The surface this binder covers on the polymerase beta nucleotidyltransferase domain-containing protein consists largely of loops, together with parts of the adjoining helices. All structures and binding effects described here come from computational prediction, and none has been measured.

Target sequence: MKSKSTVYESSLELLKDVARDVFKGENVTVILFGSRGRGDYLETSDMDVGILSKGEVDKSKITLFRERIENSNMPYKVDVVDLSQASKEFTQVVLKEGVIIWES

Starting design, a 92-residue minibinder: PNEIAKLFPEKGAFKRFVLGFLKKAEDLLKEHKKADKKKRKKLAEKIRKNFDAALEAVGQYIFSNNKNKKQYKKVFRAINKVYDDAEKIIRQ

Predicted starting complex, target first:
């Protein structure tokens, strides 16, 4: 049960807060995917995050997002994927298995 | 091993508390290697609980606005690596 780890819950809140701060004014959806999105994660699993842009996004915002996470209290490794640079097949997997954590 | 101990920015009760869990996990891993398959399942559960406790303690410490955040993030990630390696052994 995910409710056992307060560190994971705090990490999700932090991820949402950083996404809101960085991407406000942008037209993006931020998605937690991979094992943590599916719910079959190990306590050791990384956090896989996809950024889906619905239009033009300032690519420097994605770099800023990575930097803000690395400079934060985030204890887990966060892998950020720019879905505009991914295959349509991979993006469909992310959308199917992922959980939206922030949307403009 | 003691490599994680070297990463702690401070000595004291908190360091000993976290290392206590890691020591217990290490000892249980030695027992797991000697145990029959029936006992291995129970030992694996205990090993996971000790690693989970260590990660929770360090993670909570990071979120309490401790000024050594970078160093404690390194501790967390080092424990995570050791735990991940241990999981490959105990899930067999």
């Amino acid at each position: 049960m995910k409710s056992k780890s307060t560190v994971y819950e705090s990490s999700l809140e932090l991820l949402k807060d950083v996404a809101r701060d960085v991407f406000k004014g942008e037209n993006v959806t931020v998605i937690l995917f991979g094992s943590r999105g599916r719910g079959d994660y190990l306590e050791t699993s990384d956090m896989d995050v996809g950024i889906l842009s619905k239009g033009e996004v300032d690519k420097s915002k994605i770099t800023l997002f990575r930097e803000r996470i690395e400079n934060s209290n985030m204890p887990y490794k966060v892998d950020v994927v720019d879905l505009s640079q991914a295959s349509k097949e991979f993006t469909q997997v992310v959308l199917k298995e992922g959980v939206i954590i922030w949307e403009s | 091993p003691n490599e994680i101990a070297k990463l702690f920015p401070e000595k004291g009760a908190f360091k000993r508390f976290v290392l206590g869990f890691l020591k217990k996990a290490e000892d249980l891993l030695k027992e797991h290697k000697k145990a029959d398959k029936k006992k291995r399942k129970k030992l694996a559960e205990k090993i996971r609980k000790n690693f989970d406790a260590a990660l929770e303690a360090v993670g909570q410490y990071i979120f309490s606005n401790n000024k050594n955040k970078k160093q404690y993030k390194k501790v967390f990630r080092a424990i995570n690596k050791v735990y991940d390696d241990a999981e490959k052994i105990i899930r067999q």

The binder meets the target through its third and fourth helices. Helix 3 lies against target Ser5 to Leu14 and reaches target Asn73 and Pro75, while helix 4 runs from the target's Glu70 to Tyr76 stretch across to its Thr44. Each candidate is made from the running best and compared with it. Mutations and unlabelled residues belong to the binder, and target residues are identified as such.

The first candidate, p.Arg91Leu, leaves predicted binding about the same. Arg91, near the end of helix 4, only grazes target Leu42, and leucine finds no lasting partner, which suggests the position is too peripheral to matter much. The starting design remains the running best.

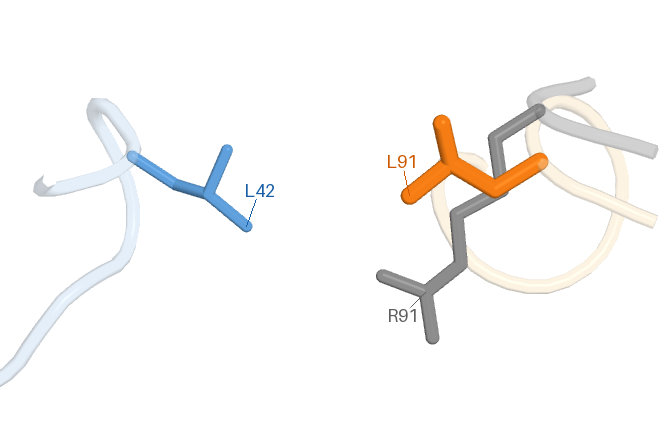
The p.Arg91Leu site beside target Leu42, with the old side chain gray, the new one orange and target residues blue. These views use one predicted model apiece and draw its polar contacts as dashes; only those that persist from model to model count as bonds in the text.

On helix 3, p.Asp52Asn is predicted to improve binding and becomes the running best. Asp52 holds a negative charge close to that of target Glu43. Asparagine is similar in shape but neutral, and since it makes only faint contact with that glutamate, the gain probably comes from relieving repulsion.

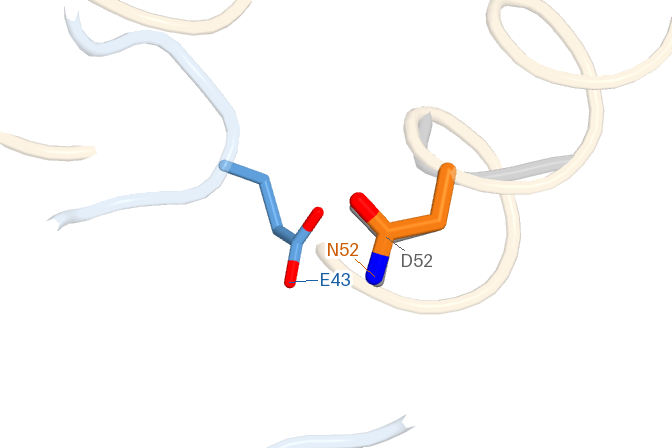
The p.Asp52Asn site beside target Glu43.

Combining p.Gly59Trp, p.Phe63His and p.Arg77Ser puts the design far behind in the prediction, and the set is dropped. Beforehand, Gly59 just brushes target Val7, Phe63 rests on target Ser10, Leu14, Asn73 and Pro75, and Arg77 forms a salt bridge with target Glu70 and hydrogen bonds to the target backbone from Met74 to Tyr76. The variant cannot be placed reliably. Tryptophan may crowd the space that glycine leaves open, but no single mutation can be blamed.

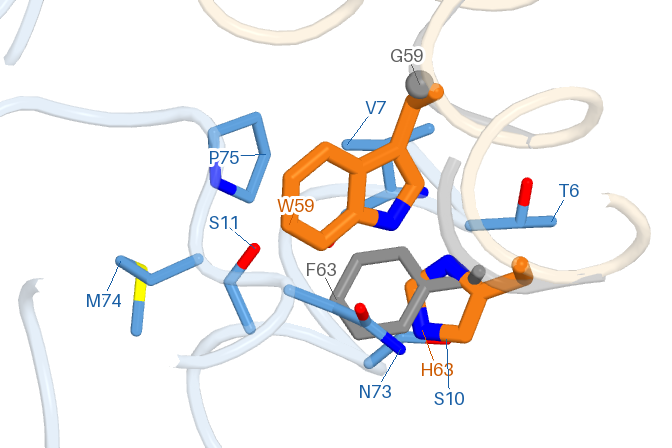
The p.Phe63His and p.Gly59Trp sites laid onto the earlier pose, with target residues including Val7, Ser10, Asn73 and Pro75.

With p.Ile62Val, the design comes out behind in the prediction, so isoleucine stays. Both side chains sit against target Asn73 from helix 3. Valine is one carbon smaller and may fit less snugly, although the contacts themselves show no difference.

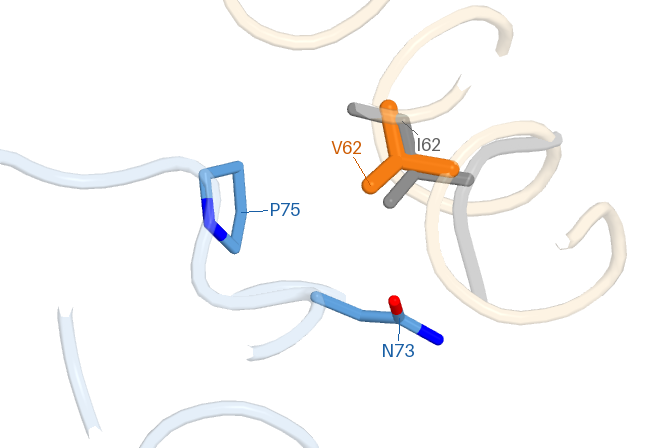
The p.Ile62Val site with target Asn73 and Pro75.

The helix 4 mutation p.Glu87Tyr comes out ahead in the prediction and is carried forward. Glutamate hardly reaches target Leu42, whereas tyrosine lies against target Leu42 and Thr44 and hydrogen-bonds to target Glu43. A neutral ring with a hydroxyl plausibly suits this acidic loop better than another carboxylate. Target Glu43 also gains a salt bridge from Arg48 and a hydrogen bond from Tyr83. Farther away, Glu56 trades its contacts with target Ser5 and a hydrogen bond to target Thr6 for a bond to the backbone of target Val7.

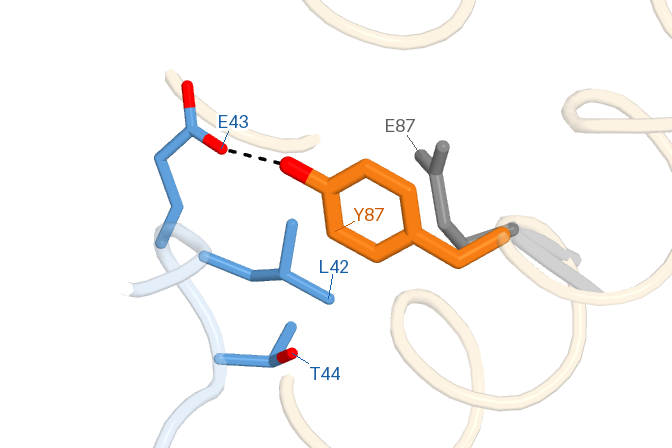
The p.Glu87Tyr site with target Leu42, Glu43 and Thr44.

Together, p.Arg48Lys, p.Lys73Ile and p.Phe76Trp are predicted to impair binding and are not kept. Lys48 loses the salt bridge to target Glu43. Ile73 leans on target Asn73 but cannot replace lysine's hydrogen bonds to the backbone of target Glu70 and Ser72. Trp76 retains phenylalanine's partners, target Val7, Pro75 and Tyr76, while contacts shift at Glu56, Phe63 and Arg77. The lost polar bonds are a likely cost, though none is isolated here.

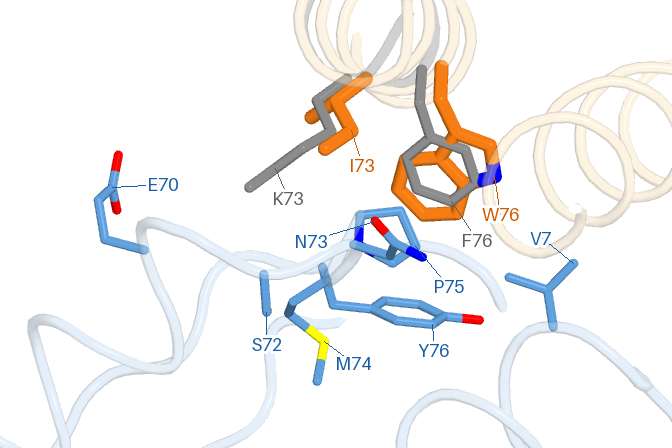
The p.Phe76Trp and p.Lys73Ile sites with target Val7, Glu70 and Ser72 through Tyr76.

Tried on the running best that now carries Tyr87, p.Ile62Val again falls behind in the prediction and is discarded. Contact with target Asn73 survives as before. The same result in two backgrounds strengthens the inference that isoleucine's extra bulk is useful.

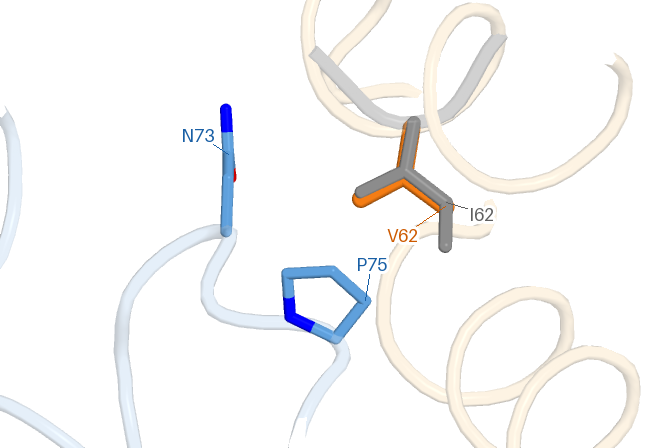
The p.Ile62Val site, shown with target Asn73 and Pro75.

Lengthening an amide with p.Asn80Gln makes no appreciable difference to predicted binding, and Asn80 is retained. Both residues nestle against target Thr44, but the hydrogen bond moves from that residue's backbone to the backbone of target Glu43. Glu56 gains contacts with target Ser5 and Thr6, while Arg48 and Tyr83 lose their bonds to target Glu43 and Arg77 loses its bond to target Met74. These changes may simply cancel.

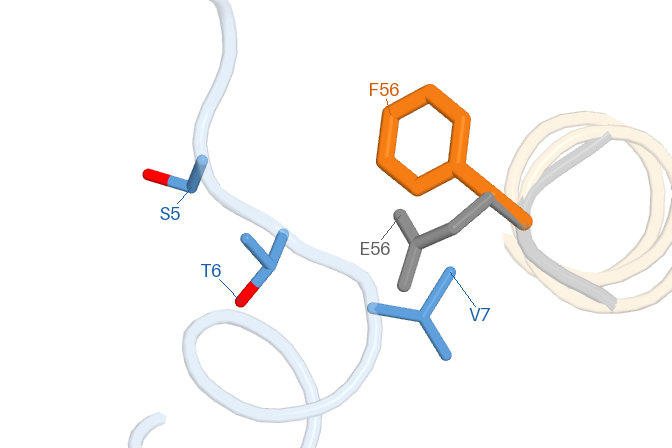
The p.Glu56Phe site laid onto the earlier pose, with target Ser5, Thr6 and Val7.

The candidate that precedes p.Asn80Gln in order, made from the same running best, combines p.Glu56Phe, p.Ile62Trp and p.Tyr87Arg, and is predicted to impair binding severely. It removes Glu56 from target Thr6 and Val7, puts a much larger residue beside target Asn73, and takes the tyrosine ring off the target's Leu42 to Thr44 loop. No dependable complex is modelled, so the damage cannot be apportioned, and none of these mutations is kept.

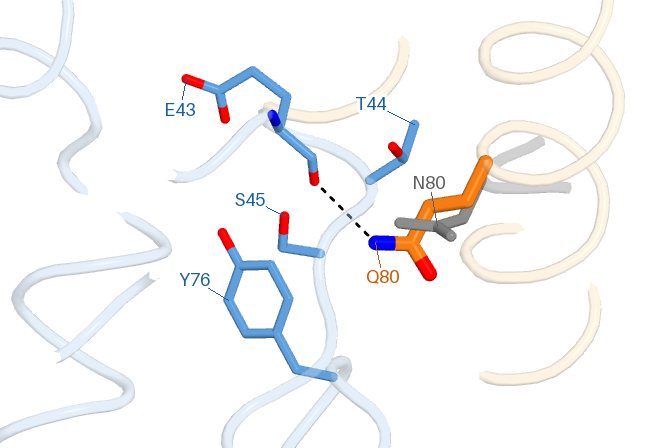
The p.Asn80Gln site with target Glu43, Thr44, Ser45 and Tyr76.

A candidate carrying p.Phe63Leu, p.Arg77His and p.Asn80Gln comes out ahead in the prediction, and all three enter the running best. Phe63 spreads over target Ser10, Ser11, Leu14, Asn73 and Pro75, whereas Leu63 settles on the nonpolar target Val7 and Pro75. Of arginine's backbone bonds, His77 keeps the one to target Pro75, and it also lies against target Lys77, where a less positive side chain may be welcome. Gln80 stays on target Thr44. Ile62 and Asn52 gain contacts, while Tyr83 loses its hydrogen bond to target Glu43. Because p.Asn80Gln alone is neutral, the gain probably involves the other mutations or the combination.

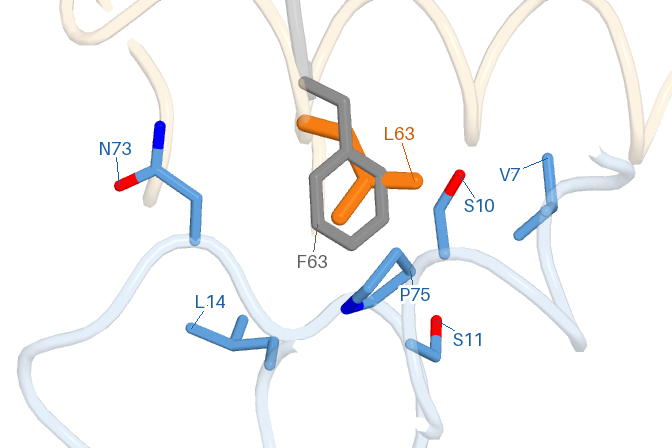
The p.Phe63Leu site with target Val7, Ser10, Ser11, Leu14, Asn73 and Pro75.

On its own, p.Lys73Thr is predicted to impair binding greatly, so lysine stays. Lys73 lies along target Asn73 and donates hydrogen bonds to the backbone of target Glu70 and Ser72. Threonine merely skims target Met74 and Pro75. It appears too short to reach the carbonyls where the target helix ends, a natural site for a positive amine.

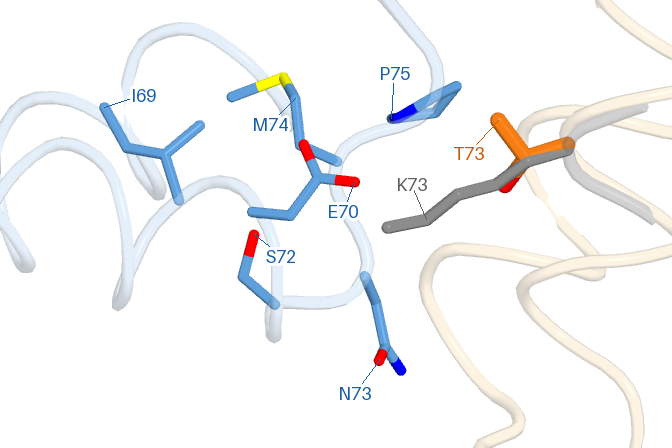
The p.Lys73Thr site with target residues including Glu70, Ser72, Asn73, Met74 and Pro75.

The set p.Asn52Asp, p.Gly59Glu and p.Asn65Tyr lands far behind in the prediction and is rejected. No trustworthy arrangement emerges, and several causes are plausible. Asp52 restores the negative charge near target Glu43, Glu59 adds bulk and charge beside target Val7 and Pro75, and Tyr65 alters a loop residue whose backbone bonds to target Asn73.

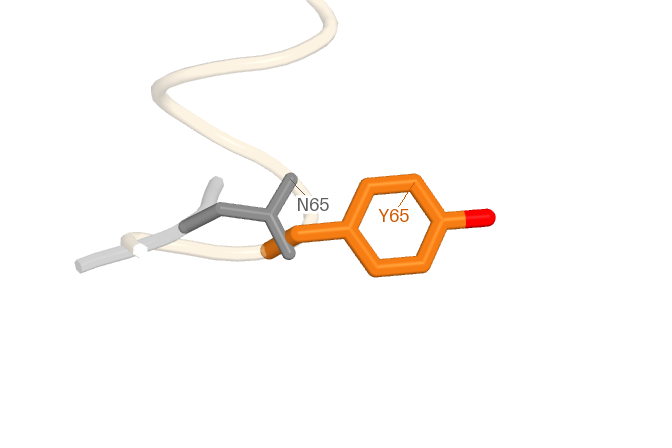
The p.Asn65Tyr site laid onto the earlier pose, with no target residue close enough to draw.

Predicted binding holds about level with p.Lys69Ser, and the running best is unchanged. Lys69 hydrogen-bonds to target Asn73 and the backbone of target Asn71, while serine scarcely meets the former. The backbones of Ile62 and Asn65 also lose their bonds to target Asn73. These bonds seem to add little, perhaps because water can replace them.

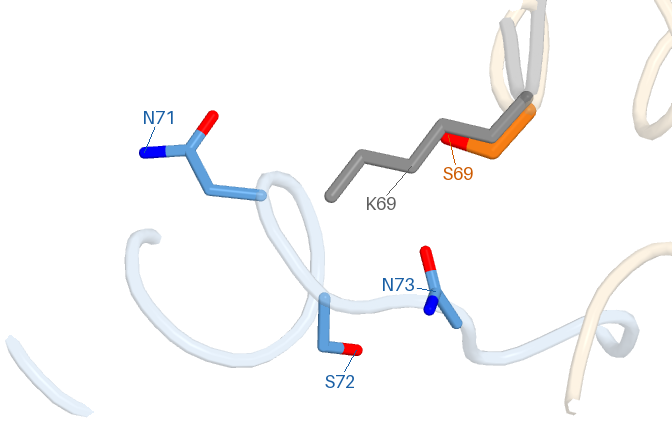
The p.Lys69Ser site with target Asn71, Ser72 and Asn73.

Along helix 4, p.Phe76Met, p.Tyr83Met and p.Asp84Ala are together predicted to impair binding sharply and are dropped. In the running best, Phe76 covers target Pro75 and Tyr76, Tyr83 covers target Glu43 and Thr44, and Asp84 hydrogen-bonds to that threonine. The variant's position is uncertain. Exchanging rigid rings for flexible chains while removing a hydrogen-bond acceptor may undermine this whole face, but the individual shares are unknown.

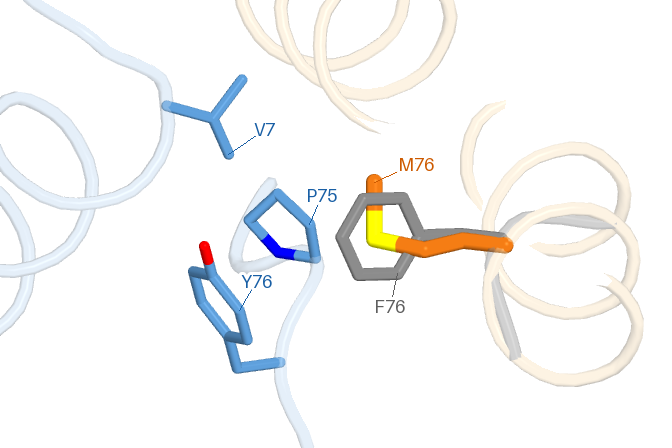
The p.Phe76Met site laid onto the earlier pose, with target Val7, Pro75 and Tyr76.

The candidate with p.Asn66Ser, p.Gln80Ile and p.Tyr87Glu comes out behind in the prediction and is set aside. Ser66 loses a hydrogen bond to target Asn73, Ile80 still touches target Thr44, and Glu87 lets go of target Leu42. Asn52 and Tyr83 also slip off target Glu43. Undoing the earlier tyrosine gain probably contributes, though the other mutations may too.

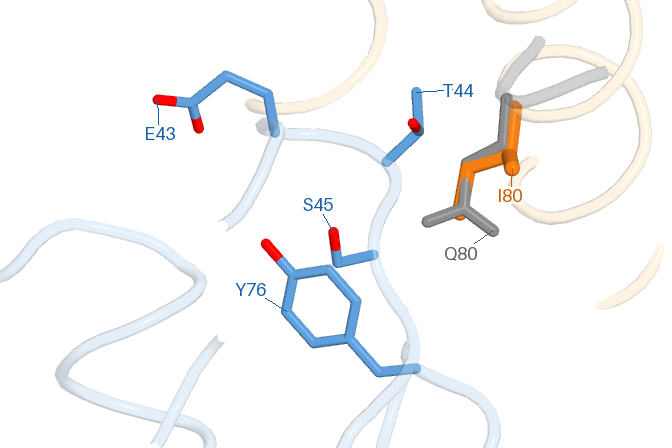
The p.Gln80Ile site with target Glu43, Thr44, Ser45 and Tyr76.

With p.Gln80Tyr, the design falls far behind in the prediction, so glutamine remains. Where Gln80 contacts only target Thr44, tyrosine also presses on target Ser45 and Tyr76 and hydrogen-bonds to target Arg36 and the backbone of target Tyr41. However, Tyr83 and Asp84 both lose their hold on target Thr44. The large ring seems to win its own contacts by displacing more valuable ones.

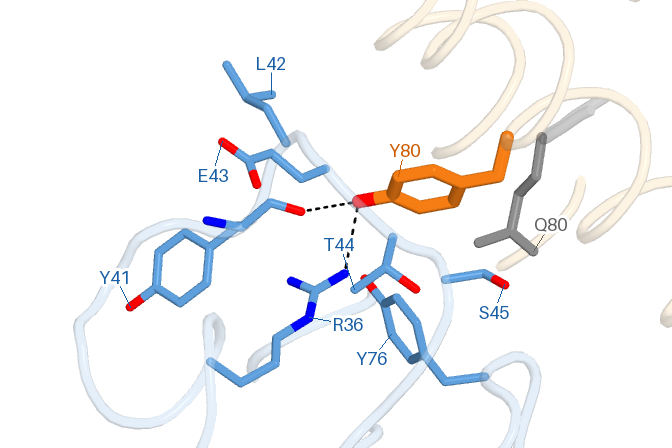
The p.Gln80Tyr site with target Arg36, Tyr41 through Ser45, and Tyr76.

Introducing p.Phe21Leu, p.Gln60Glu and p.His77Arg is predicted to impair binding, and the running best stands. Position 21, on helix 2, has no persistent target contact either way, and Arg77 matches histidine's contacts. Glu60 stays against target Val7 but loses the hydrogen bond to the backbone of target Ser5, possibly because a carboxylate cannot donate one. Asn52 also leaves target Glu43, while Glu56 and Gln80 gain hydrogen bonds. The cause remains unresolved.

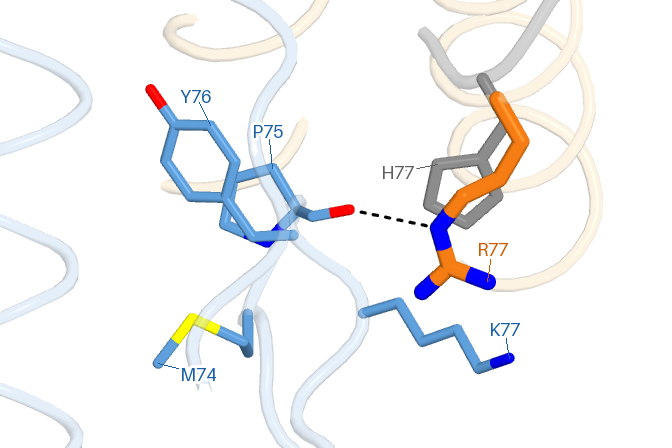
The p.His77Arg site with target Met74, Pro75, Tyr76 and Lys77.

On helix 2, p.Ala13Glu is predicted to improve binding and is kept. Neither alanine nor glutamate has a stable contact with the target, so the contacts do not explain the gain.

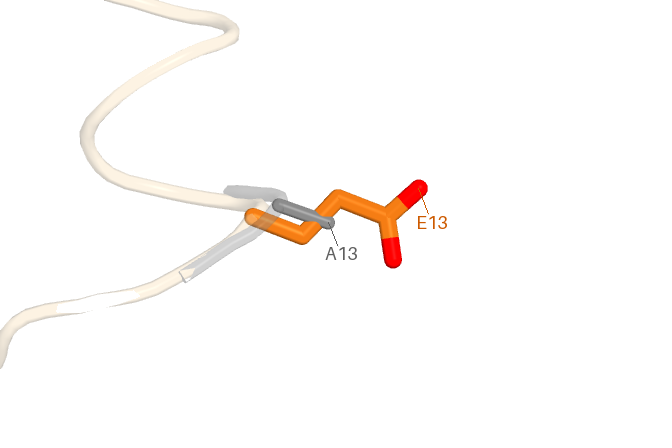
The p.Ala13Glu site, with no target residue close enough to draw.

That candidate is the overall best. It carries p.Ala13Glu, p.Asp52Asn, p.Phe63Leu, p.Arg77His, p.Asn80Gln and p.Glu87Tyr, and comes out far ahead of the starting design in the prediction, with a confidently modelled interface.

Final sequence: PNEIAKLFPEKGEFKRFVLGFLKKAEDLLKEHKKADKKKRKKLAEKIRKNFNAALEAVGQYILSNNKNKKQYKKVFHAIQKVYDDAYKIIRQ

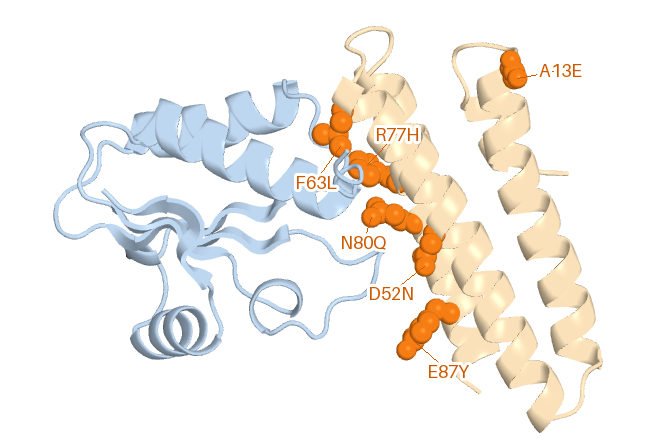
The whole final complex, with the target pale blue, the binder pale orange and side chains that differ from the start as orange spheres.

Around target Val7, Asn73 and Pro75, the predictions favor closely fitted nonpolar side chains: isoleucine over valine at 62, alongside Leu63 and Phe76, whose support comes only from combined mutations. The clearest polar requirement is a long, positive donor at binder position 73, reaching the backbone of target Glu70 and Ser72. Glu56, Gln60 and His77 also bond to the target backbone, though their separate worth is untested, while positions 69 and 91 tolerate the changes tried.

At the target's Leu42 to Thr44 loop, the predictions favor a neutral amide at 52, tyrosine at 87, and a modest amide at 80 that leaves Tyr83 and Asp84 seated on target Thr44. Away from the interface, they prefer glutamate to alanine at 13 for reasons unknown. They disfavor acids at 52 and 87, a short side chain at 73 and a bulky ring at 80. Keeping Gly59 also looks prudent, since both candidates that enlarge it fare far worse in the prediction, although each carries other mutations.